# Shaping a nanobody against a Methanofollis UPF0235 protein

A surface that mixes greasy side chains, charges and exposed backbone asks several things of a binder at once. Nonpolar patches need a close fit, charges need suitable partners, and any polar group that loses its water needs a hydrogen bond in return. The site considered here, a stretch of helices and loops on the UPF0235 protein CUJ86_05540 from Methanofollis, poses this problem for a nanobody.

The target sequence, which may be one domain of the protein: MTVFTDAISGSDDHAVIALDVSAGAKKERFPAGYNEWRKAIVCHVSAPAVGGKANRAIIACVADALGVRTSAVSILSGATSTQKRVEVRGISRDSVAQILKNLLS

The starting nanobody: EVQLVESGGGLVKPGGSLRLSCAASGFKIIYATMAWFRQAPGKEREFVSKIGFLAPTEYADSVKGRFTISRDNAKNSLYLQMNSLRAEDTAVYYCARRKYSEYGLDYIWGQGTLVTVSS

Folding the sequences together gives this model.
Amino acid sequence: MTVFTDAISGSDDHAVIALDVSAGAKKERFPAGYNEWRKAIVCHVSAPAVGGKANRAIIACVADALGVRTSAVSILSGATSTQKRVEVRGISRDSVAQILKNLLS
Amino acid sequence: EVQLVESGGGLVKPGGSLRLSCAASGFKIIYATMAWFRQAPGKEREFVSKIGFLAPTEYADSVKGRFTISRDNAKNSLYLQMNSLRAEDTAVYYCARRKYSEYGLDYIWGQGTLVTVSS
């Protein structure tokens, strides 16, 4: 519900999503749940959470889930960590929150 | 409560046109990936078209160039304009909203509207 919105920051022209990346999944998926302790939305990847392969998969999954182009999504921080921050340009923080609410509800 | 109510189905001759509508309630359609699926008798439900927030619309190969998905955010409604209809387009057409569950990709479905293409 609204608890997951603690993972989302940004402004009227971009959003930043805190991710908790779970490696070794059968399929890549976002959103895949919410980690209340880390205030981060869970994302599943099949590759190890570090490295370019996982980061490209995350970008693709996030773009698809939000209905935006992959060029609008980038890894802002945590490229070598399971705890990542993803930037989504051209869309407001509040719109991202609404889209994720629909996906999770 | 999320509800999707399709309308506009009917009997049409080959080469004809129909416009399907889906009235959505309980959420704002602009913030959802919306889709049309169809199911012919004895077959699996198949993807027809989808529309997201800013991404380009997508279509199944079998309907490209003949069908157009659109939405009216003010009326909270999704549409499917179906032109050059063929007998193989006969199916129940479903409006759907994408969601995710613990089992992966899922949908909230409408009850469907029947399209019959026959002489």
């Amino acid at each position: 519900m609204t608890v997951f919105t603690d993972a989302i920051s940004g402004s009227d022209d971009h959003a930043v999503i805190a991710l908790d990346v779970s490696a070794g999944a059968k399929k890549e998926r976002f959103p895949a749940g919410y980690n209340e302790w880390r205030k981060a939305i869970v994302c599943h990847v099949s590759a190890p959470a570090v490295g370019g392969k996982a980061n490209r998969a995350i970008i693709a999954c996030v773009a698809d889930a939000l209905g935006v182009r992959t060029s609008a999504v980038s890894i802002l921080s945590g490229a070598t960590s399971t705890q990542k921050r993803v930037e989504v340009r051209g869309i407001s923080r509040d719109s991202v929150a609404q889209i994720l609410k629909n996906l999770l509800s | 409560e999320v509800q999707l109510v399709e309308s506009g189905g009917g009997l049409v001759k080959p080469g004809g046109s129909l416009r399907l509508s889906c009235a959505a309630s309980g959420f704002k359609i602009i913030y959802a990936t919306m889709a049309w699926f169809r199911q012919a008798p004895g077959k699996e439900r198949e993807f027809v078209s989808k529309i997201g927030f800013l991404a380009p619309t997508e279509y199944a190969d079998s309907v490209k160039g003949r069908f157009t998905i659109s939405r009216d955010n003010a009326k909270n409604s999704l549409y499917l304009q179906m032109n050059s209809l063929r007998a193989e387009d006969t199916a129940v057409y479903y409006c759907a909203r994408r969601k995710y569950s613990e089992y992966g990709l899922d949908y909230i479905w409408g009850q469907g509207t029947l399209v019959t293409v026959s002489s």

Every structure and every verdict on binding below is computed, and none comes from an experiment. Residues are numbered sequentially along each chain, without an antibody numbering scheme. A script chooses the mutations and applies them to the working design, meaning the best design so far. They carry forward only if the candidate scores above it.

## 1. Lys50His

Lys50His, in the nanobody's CDR2 loop, gives a poorer predicted binder. Lys50 forms a salt bridge with target Asp64, whereas the histidine version cannot be placed on the target with confidence. Histidine is shorter and mostly uncharged at neutral pH, so it probably cannot maintain that pairing.

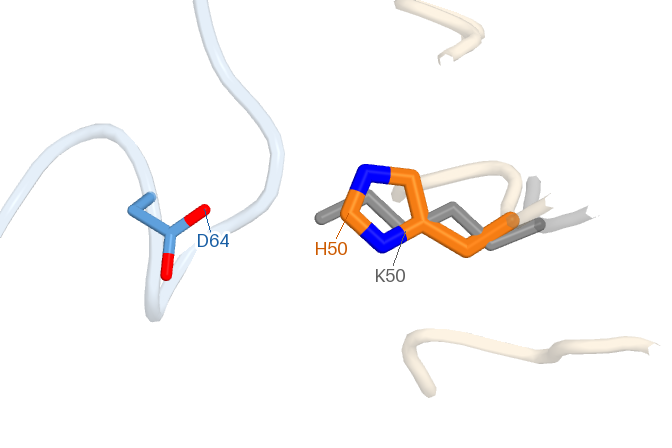
Lys50His beside target Asp64, with the old side chain in gray, the new one in orange and the target in blue. These views use one predicted model apiece and draw its polar contacts as dashes; the discussion ignores those that don't recur across predictions.

## 2. Pro56Glu

With Pro56Glu in CDR2, predicted affinity decreases sharply. Pro56 only grazes target Arg69, and the mutant has no reliable pose, so the contacts do not explain a loss this large. Proline restricts the backbone and may be holding the loop in a useful shape.

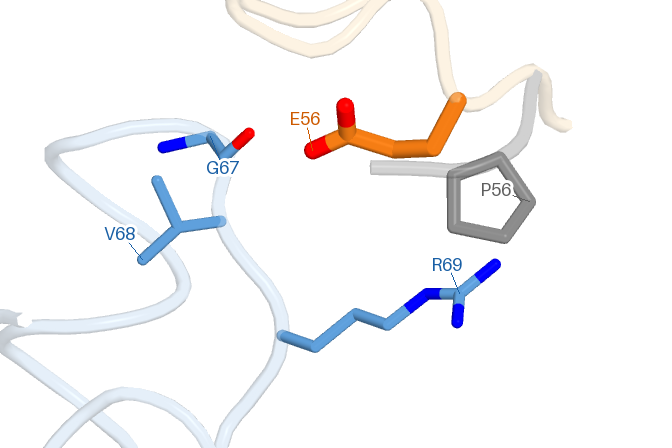
Pro56Glu laid onto the earlier design's pose, with target Gly67, Val68 and Arg69.

## 3. Arg97Asn

The CDR3 mutation Arg97Asn scores far below the working design. Arg97 rests against target Asn102 and hydrogen-bonds to the backbone of Asn102 and Ser105, at the end of the target chain. The mutant yields no convincing complex. Asparagine can also donate hydrogen bonds, but it is neutral and probably too short to reach these partners.

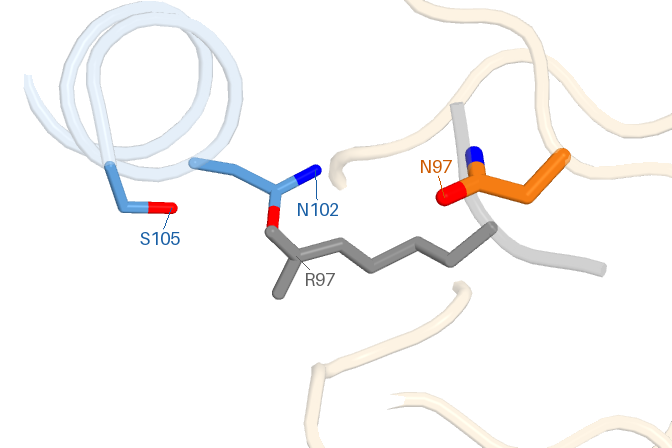
Arg97Asn with target Asn102 and Ser105.

## 4. Ala55Asn

Ala55Asn leaves predicted affinity about the same and is not kept. In CDR2, Ala55 lies against target Gly67 and Val68 and shares a main-chain hydrogen bond with Gly67. Asparagine merely brushes Gly67. Since giving up alanine's contacts costs so little, they seem to be dispensable.

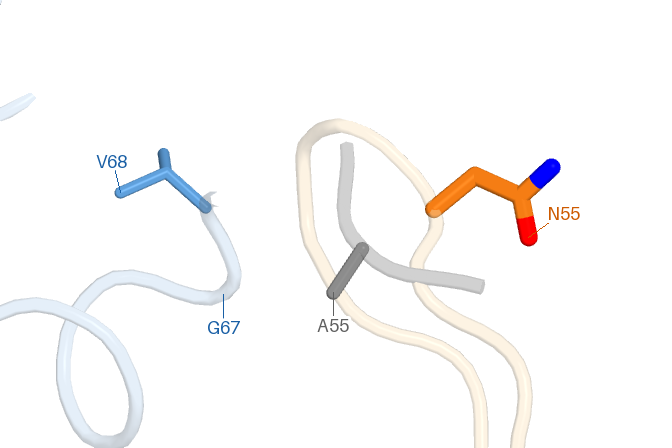
Ala55Asn next to target Gly67 and Val68.

## 5. Ala55Gly + Lys99Arg

The predicted effect of Ala55Gly + Lys99Arg is negative. Glycine removes the methyl group from a CDR2 residue that meets target Gly67 and Val68. Arginine puts a broader charged tip on CDR3, where Lys99 makes only glancing contact with target Asn102, Leu103 and Ser105. With no dependable structure for the double mutant, the loss cannot be assigned to either change.

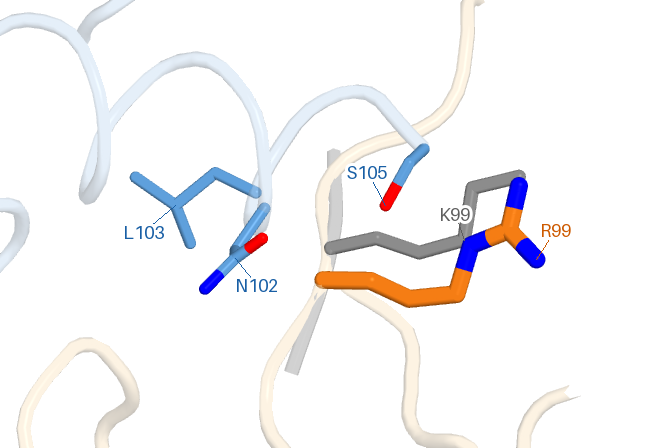
Lys99Arg near target Asn102, Leu103 and Ser105.

## 6. Phe53Tyr + Arg98Ala

Predicted affinity decreases with Phe53Tyr + Arg98Ala. Phe53 in CDR2 sits on a largely nonpolar patch formed by target Ile91, Ser95 and Ile99. Arg98 in CDR3 holds target Asp64 through both a salt bridge and a hydrogen bond to its backbone.

The candidate's placement is uncertain. Tyrosine may push a hydroxyl into greasy surroundings, and alanine cannot pair with a carboxylate, so either mutation could be responsible.

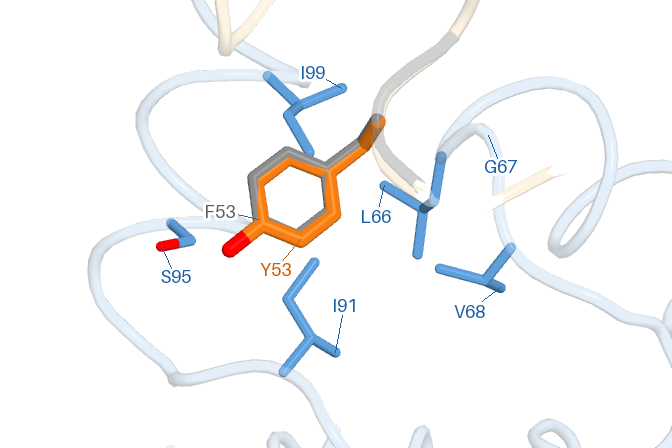
Phe53Tyr among target Leu66, Gly67, Val68, Ile91, Ser95 and Ile99.

## 7. Tyr31Phe + Ser101Leu

Tyr31Phe + Ser101Leu scores about level with the working design, which stays as it is. In CDR1, phenylalanine retains tyrosine's packing against target Ser95, Gln98 and Ile99, along with the hydrogen bond from its own backbone to Asn102. In CDR3, leucine retains serine's backbone hydrogen bond to target Arg29. The binder's Lys99 also settles against target Ser105.

The Tyr31 hydroxyl appears unnecessary, and position 101 may tolerate the swap because it binds through its main chain.

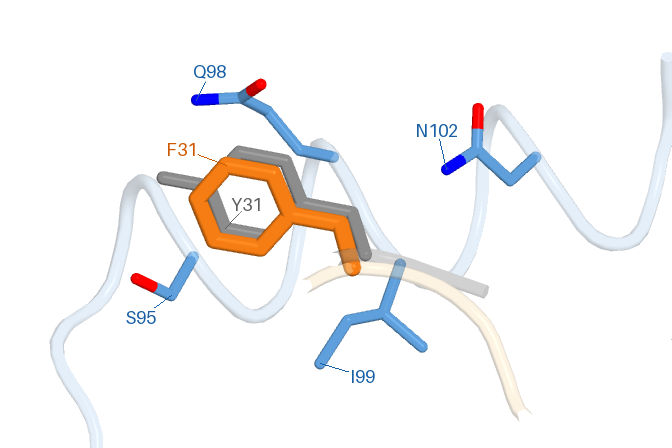
Tyr31Phe with target Ser95, Gln98, Ile99 and Asn102.

## 8. Tyr100Asn + Gly104Arg

Tyr100Asn + Gly104Arg, both in CDR3, make a poorer predicted binder. Tyr100 nestles against target Arg29, Pro31 and Leu103, with a main-chain hydrogen bond to Leu103, while Gly104 only skims Arg29. No trustworthy pose emerges for the mutant. Asparagine gives up the ring's broad surface, and the new arginine could be repelled by target Arg29, but this candidate cannot separate those effects.

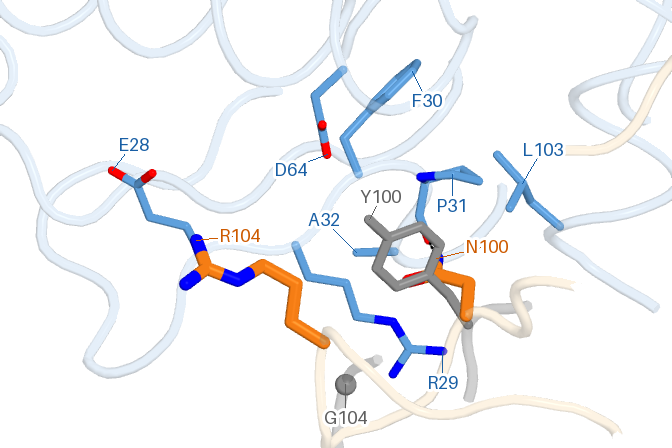
Tyr100Asn + Gly104Arg with target residues including Arg29, Phe30, Pro31 and Leu103.

## 9. Thr33Arg

Thr33Arg in CDR1 scores below the working design. Thr33 hardly reaches target Ala65, so there is little direct contact to lose, yet the arginine version has no well-defined binding mode. A long, charged side chain may be hard to accommodate here, although the contacts do not establish that.

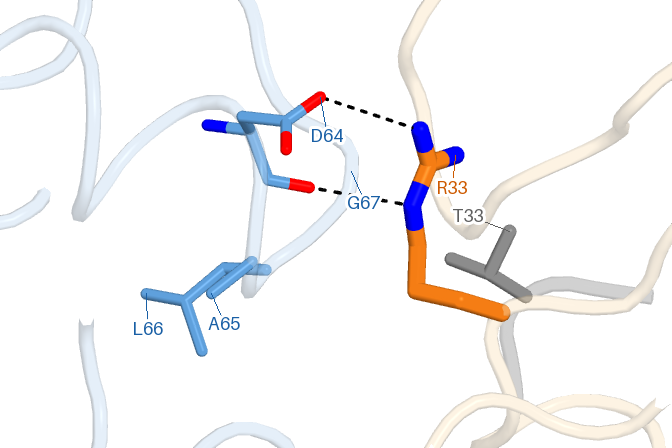
Thr33Arg near target Asp64, Ala65, Leu66 and Gly67.

## 10. Arg97Tyr + Arg98Tyr

For Arg97Tyr + Arg98Tyr, the predicted effect is strongly negative. These arginines tie CDR3 to separate parts of the target: Arg97 to the backbone of Asn102 and Ser105, and Arg98 to Asp64. With tyrosines, the complex is no longer confidently predicted. Bulk and a hydroxyl are apparently poor substitutes for flexible, positively charged hydrogen-bond donors.

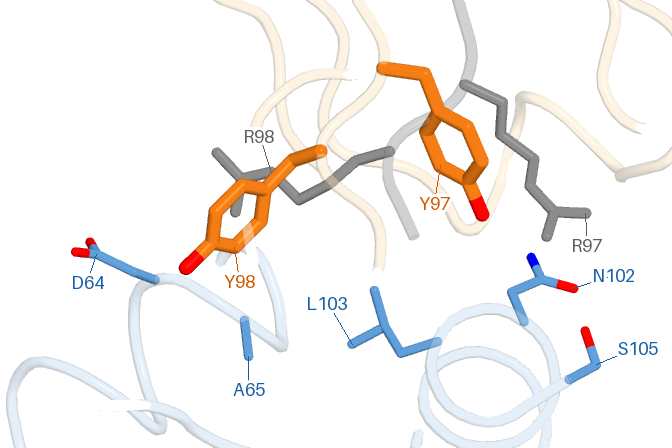
Arg97Tyr + Arg98Tyr with target Asp64, Ala65, Asn102, Leu103 and Ser105.

## 11. Leu54Asp + Ala55Gly

Leu54Asp + Ala55Gly gives a far better predicted binder, which becomes the working design. In CDR2, Asp54 preserves leucine's main-chain hydrogen bond with target Gly67 and its contact with Val68, and adds a salt bridge to target Arg69. Gly55 gives up alanine's contacts and makes no lasting ones of its own, but neighboring Pro56 now lies against target Gly67 and Val68.

The new charge pair may help, and glycine's flexibility may let the loop bring proline closer. Neither mutation can take the credit alone. Ala55Gly was also part of the poorer candidate 5, so it does not guarantee a gain.

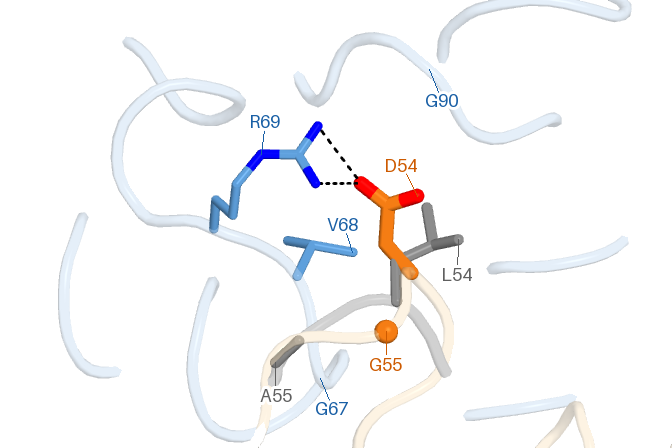
Leu54Asp + Ala55Gly beside target Gly67, Val68, Arg69 and Gly90.

## 12. Tyr31Thr + Phe53Ile

Made on the new working design, Tyr31Thr + Phe53Ile causes a large decrease in predicted affinity. Tyr31 covers target Ser95, Gln98 and Ile99. Phe53 covers Ile91, Ser95 and Ile99, and now also shares a main-chain hydrogen bond with target Gly67.

The candidate finds no reliable seat. Both replacements are smaller and branch close to the backbone, so together they may leave the surface around target Ile99 poorly covered.

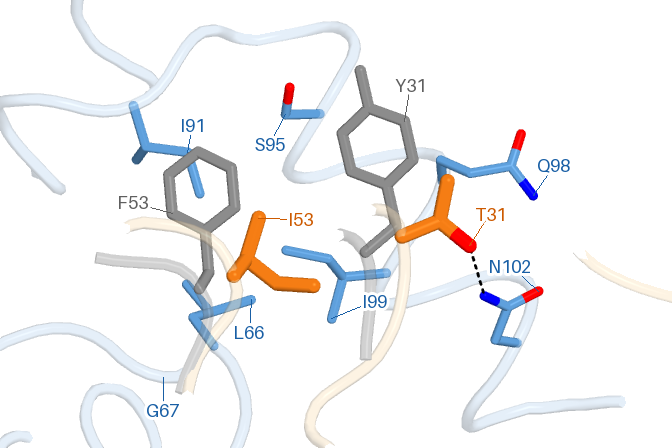
Tyr31Thr + Phe53Ile with target residues including Gly67, Ile91, Ser95, Gln98 and Ile99.

## 13. Arg98Glu

Arg98Glu scores far below the working design. The mutation reverses the charge of a residue that forms a salt bridge with target Asp64, and the resulting pose is uncertain. The likely cause is that an attraction becomes a repulsion between carboxylates. This fits the earlier losses in candidates carrying alanine or tyrosine here.

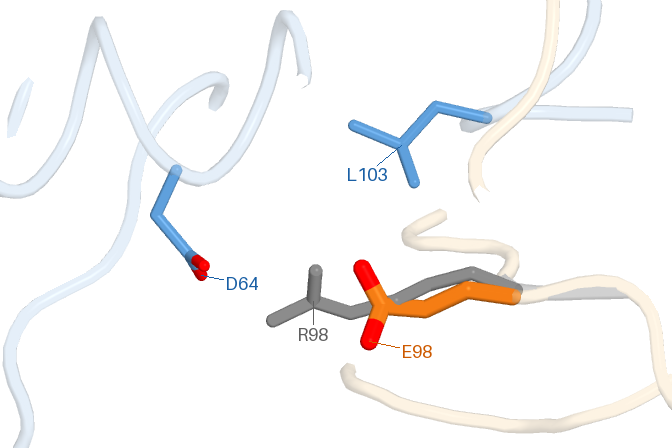
Arg98Glu laid onto the earlier design's pose, with target Asp64 and Leu103.

## 14. Phe53Leu

Phe53Leu is a much poorer predicted binder. Leucine still reaches target Ile99, but it trades Ile91 and Ser95 for Leu66 and Gly67 and loses the main-chain hydrogen bond to Gly67.

The disturbance spreads through CDR2. Lys50 loses its salt bridge to target Asp64, and Asp54 loses its hydrogen bond to Gly67 and its contact with Val68. New contacts, from binder Phe27 to target Asn102 and from binder Lys99 to target Ser105, do not compensate. The phenyl ring seems to position the whole loop in a way that hydrophobicity alone does not.

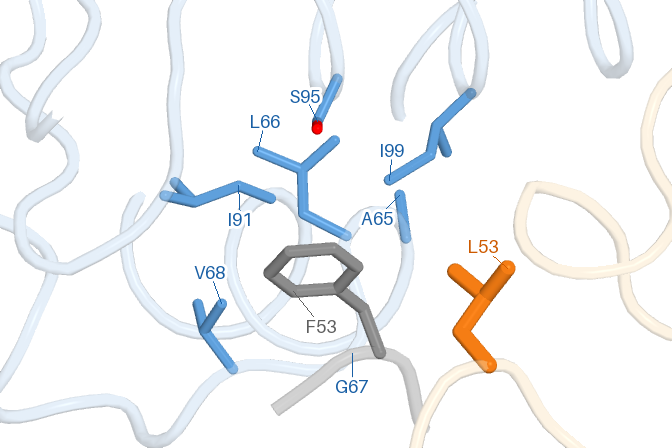
Phe53Leu with target residues including Leu66, Gly67, Ile91, Ser95 and Ile99.

## 15. Arg97Thr

Arg97Thr has a strongly negative predicted effect. Arginine lies along target Asn102 and reaches the backbone of Asn102 and Ser105, while the threonine version cannot be docked with any certainty. As with asparagine in candidate 3, a short polar side chain falls far behind, suggesting that this position needs length, charge or both.

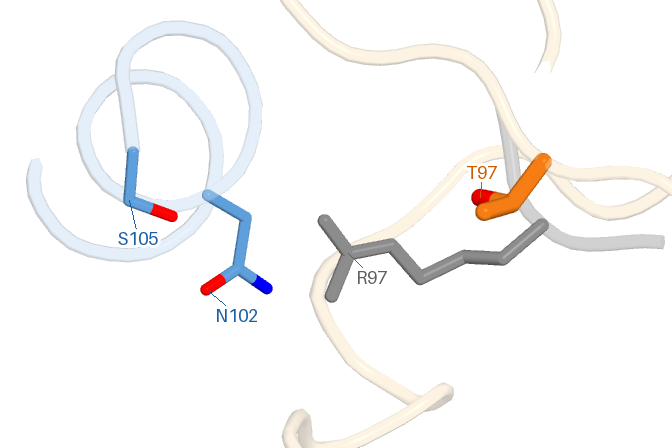
Arg97Thr with target Asn102 and Ser105.

## 16. Phe53Leu + Lys99Ala

Predicted affinity decreases steeply for Phe53Leu + Lys99Ala. The nanobody adopts a different pose. Leu53 leaves the patch around target Ile99 and only brushes Ser77 and Arg85, while position 99 of the binder moves from the edge of the target's chain end to faint contact with Ser74, Ile75 and Leu76. Phe53Leu is already very costly alone, so this says little about Lys99Ala.

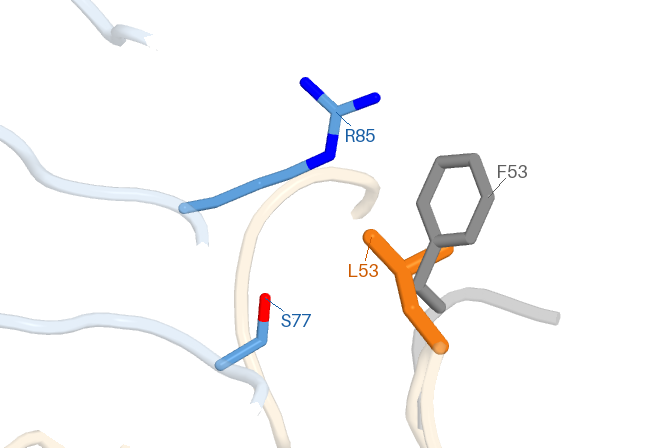
Phe53Leu with the old binder laid onto the new pose, near target Ser77 and Arg85.

## 17. Lys50Arg + Gly104Tyr

The candidate carrying Lys50Arg + Gly104Tyr scores far below the working design. Before the change, Lys50 pairs with target Asp64 and Gly104 sits at the fringe of target Arg29; afterward, no credible pose remains. Arginine keeps the charge but changes its reach and shape, and tyrosine adds a large ring where there was no side chain. Either could spoil the fit.

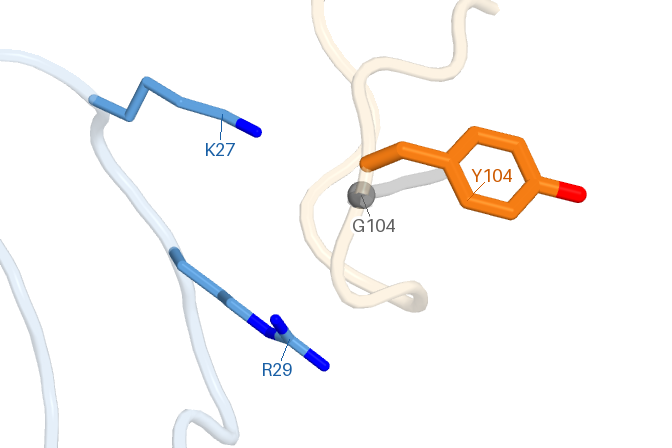
Gly104Tyr near target Lys27 and Arg29.

## 18. Tyr31Leu

With Tyr31Leu, predicted affinity increases, and the mutation joins the working design. Leucine meets the same target residues as tyrosine, Ser95, Gln98 and Ile99, and its backbone still hydrogen-bonds to Asn102. Nearby, the binder's Phe53 exchanges contact with target Ser95 for Val68.

An aromatic ring is evidently not required at position 31. Leucine may fit the helix more compactly and let Phe53 settle into more nonpolar surroundings.

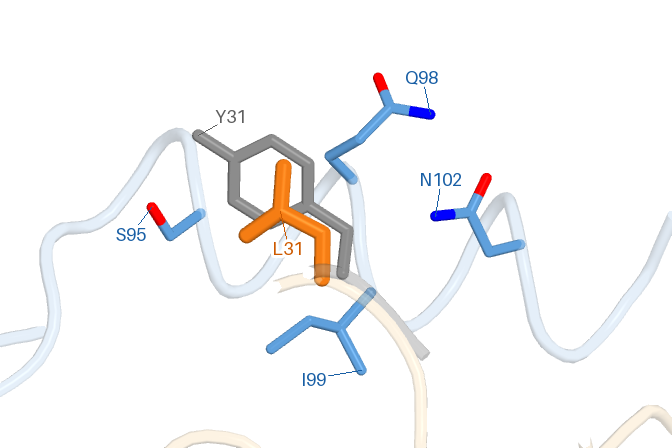
Tyr31Leu with target Ser95, Gln98, Ile99 and Asn102.

## 19. Tyr100Trp

Tyr100Trp gives a poorer predicted binder, so tyrosine stays. In the working design, Tyr100 contacts target Arg29, Phe30, Pro31 and Leu103, and hydrogen-bonds to the backbone of Phe30 and Leu103. Tryptophan retains those bonds but trades packing against Phe30 for Leu104, and the binder's Phe53 loses touch with target Val68. The larger ring may nudge the interface away from its best fit.

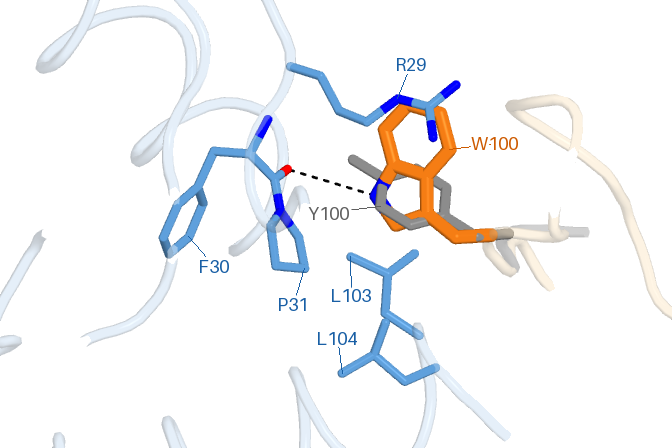
Tyr100Trp among target Arg29, Phe30, Pro31, Leu103 and Leu104.

## The resulting design

The best design overall is candidate 18, which carries Tyr31Leu + Leu54Asp + Ala55Gly. It is a far better predicted binder than the starting nanobody, and its interface is modelled with confidence.

Its sequence: EVQLVESGGGLVKPGGSLRLSCAASGFKIILATMAWFRQAPGKEREFVSKIGFDGPTEYADSVKGRFTISRDNAKNSLYLQMNSLRAEDTAVYYCARRKYSEYGLDYIWGQGTLVTVSS

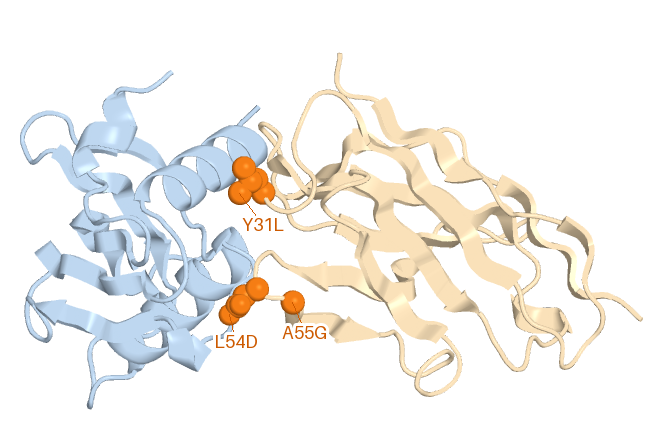
The whole final complex, with the target in pale blue, the binder in pale orange and the side chains that differ from the start as orange spheres.

## What this target wants from a binder

The predictions favor well-fitted nonpolar side chains around target Ile99. Binder Phe53 covers Val68, Ile91 and Ile99, and every candidate that replaces it scores lower. Position 31 is more forgiving, with leucine doing best against the target helix. At position 100, tyrosine combines packing and hydrogen bonding around target Phe30 and Leu103, and is preferred to the larger tryptophan.

They also favor long, positively charged side chains at the polar anchors: Lys50 and Arg98 facing target Asp64, and Arg97 reaching the backbone of target Asn102 and Ser105.

Along the target loop from Gly67 to Arg69, the favored binder combination is Asp54, Gly55 and Pro56. The Asp54 salt bridge seen in candidate 11 is not among the final model's contacts, so the main-chain hydrogen bonds to Gly67 and the close packing of proline look like the steadier features.

The predictions argue against shortening, neutralizing or reversing the charged anchors, swapping the Phe53 ring for an aliphatic side chain, and putting glutamate in place of Pro56. Large residues at binder positions 33 and 104 also appear only in poorer candidates, although position 104 is never changed alone.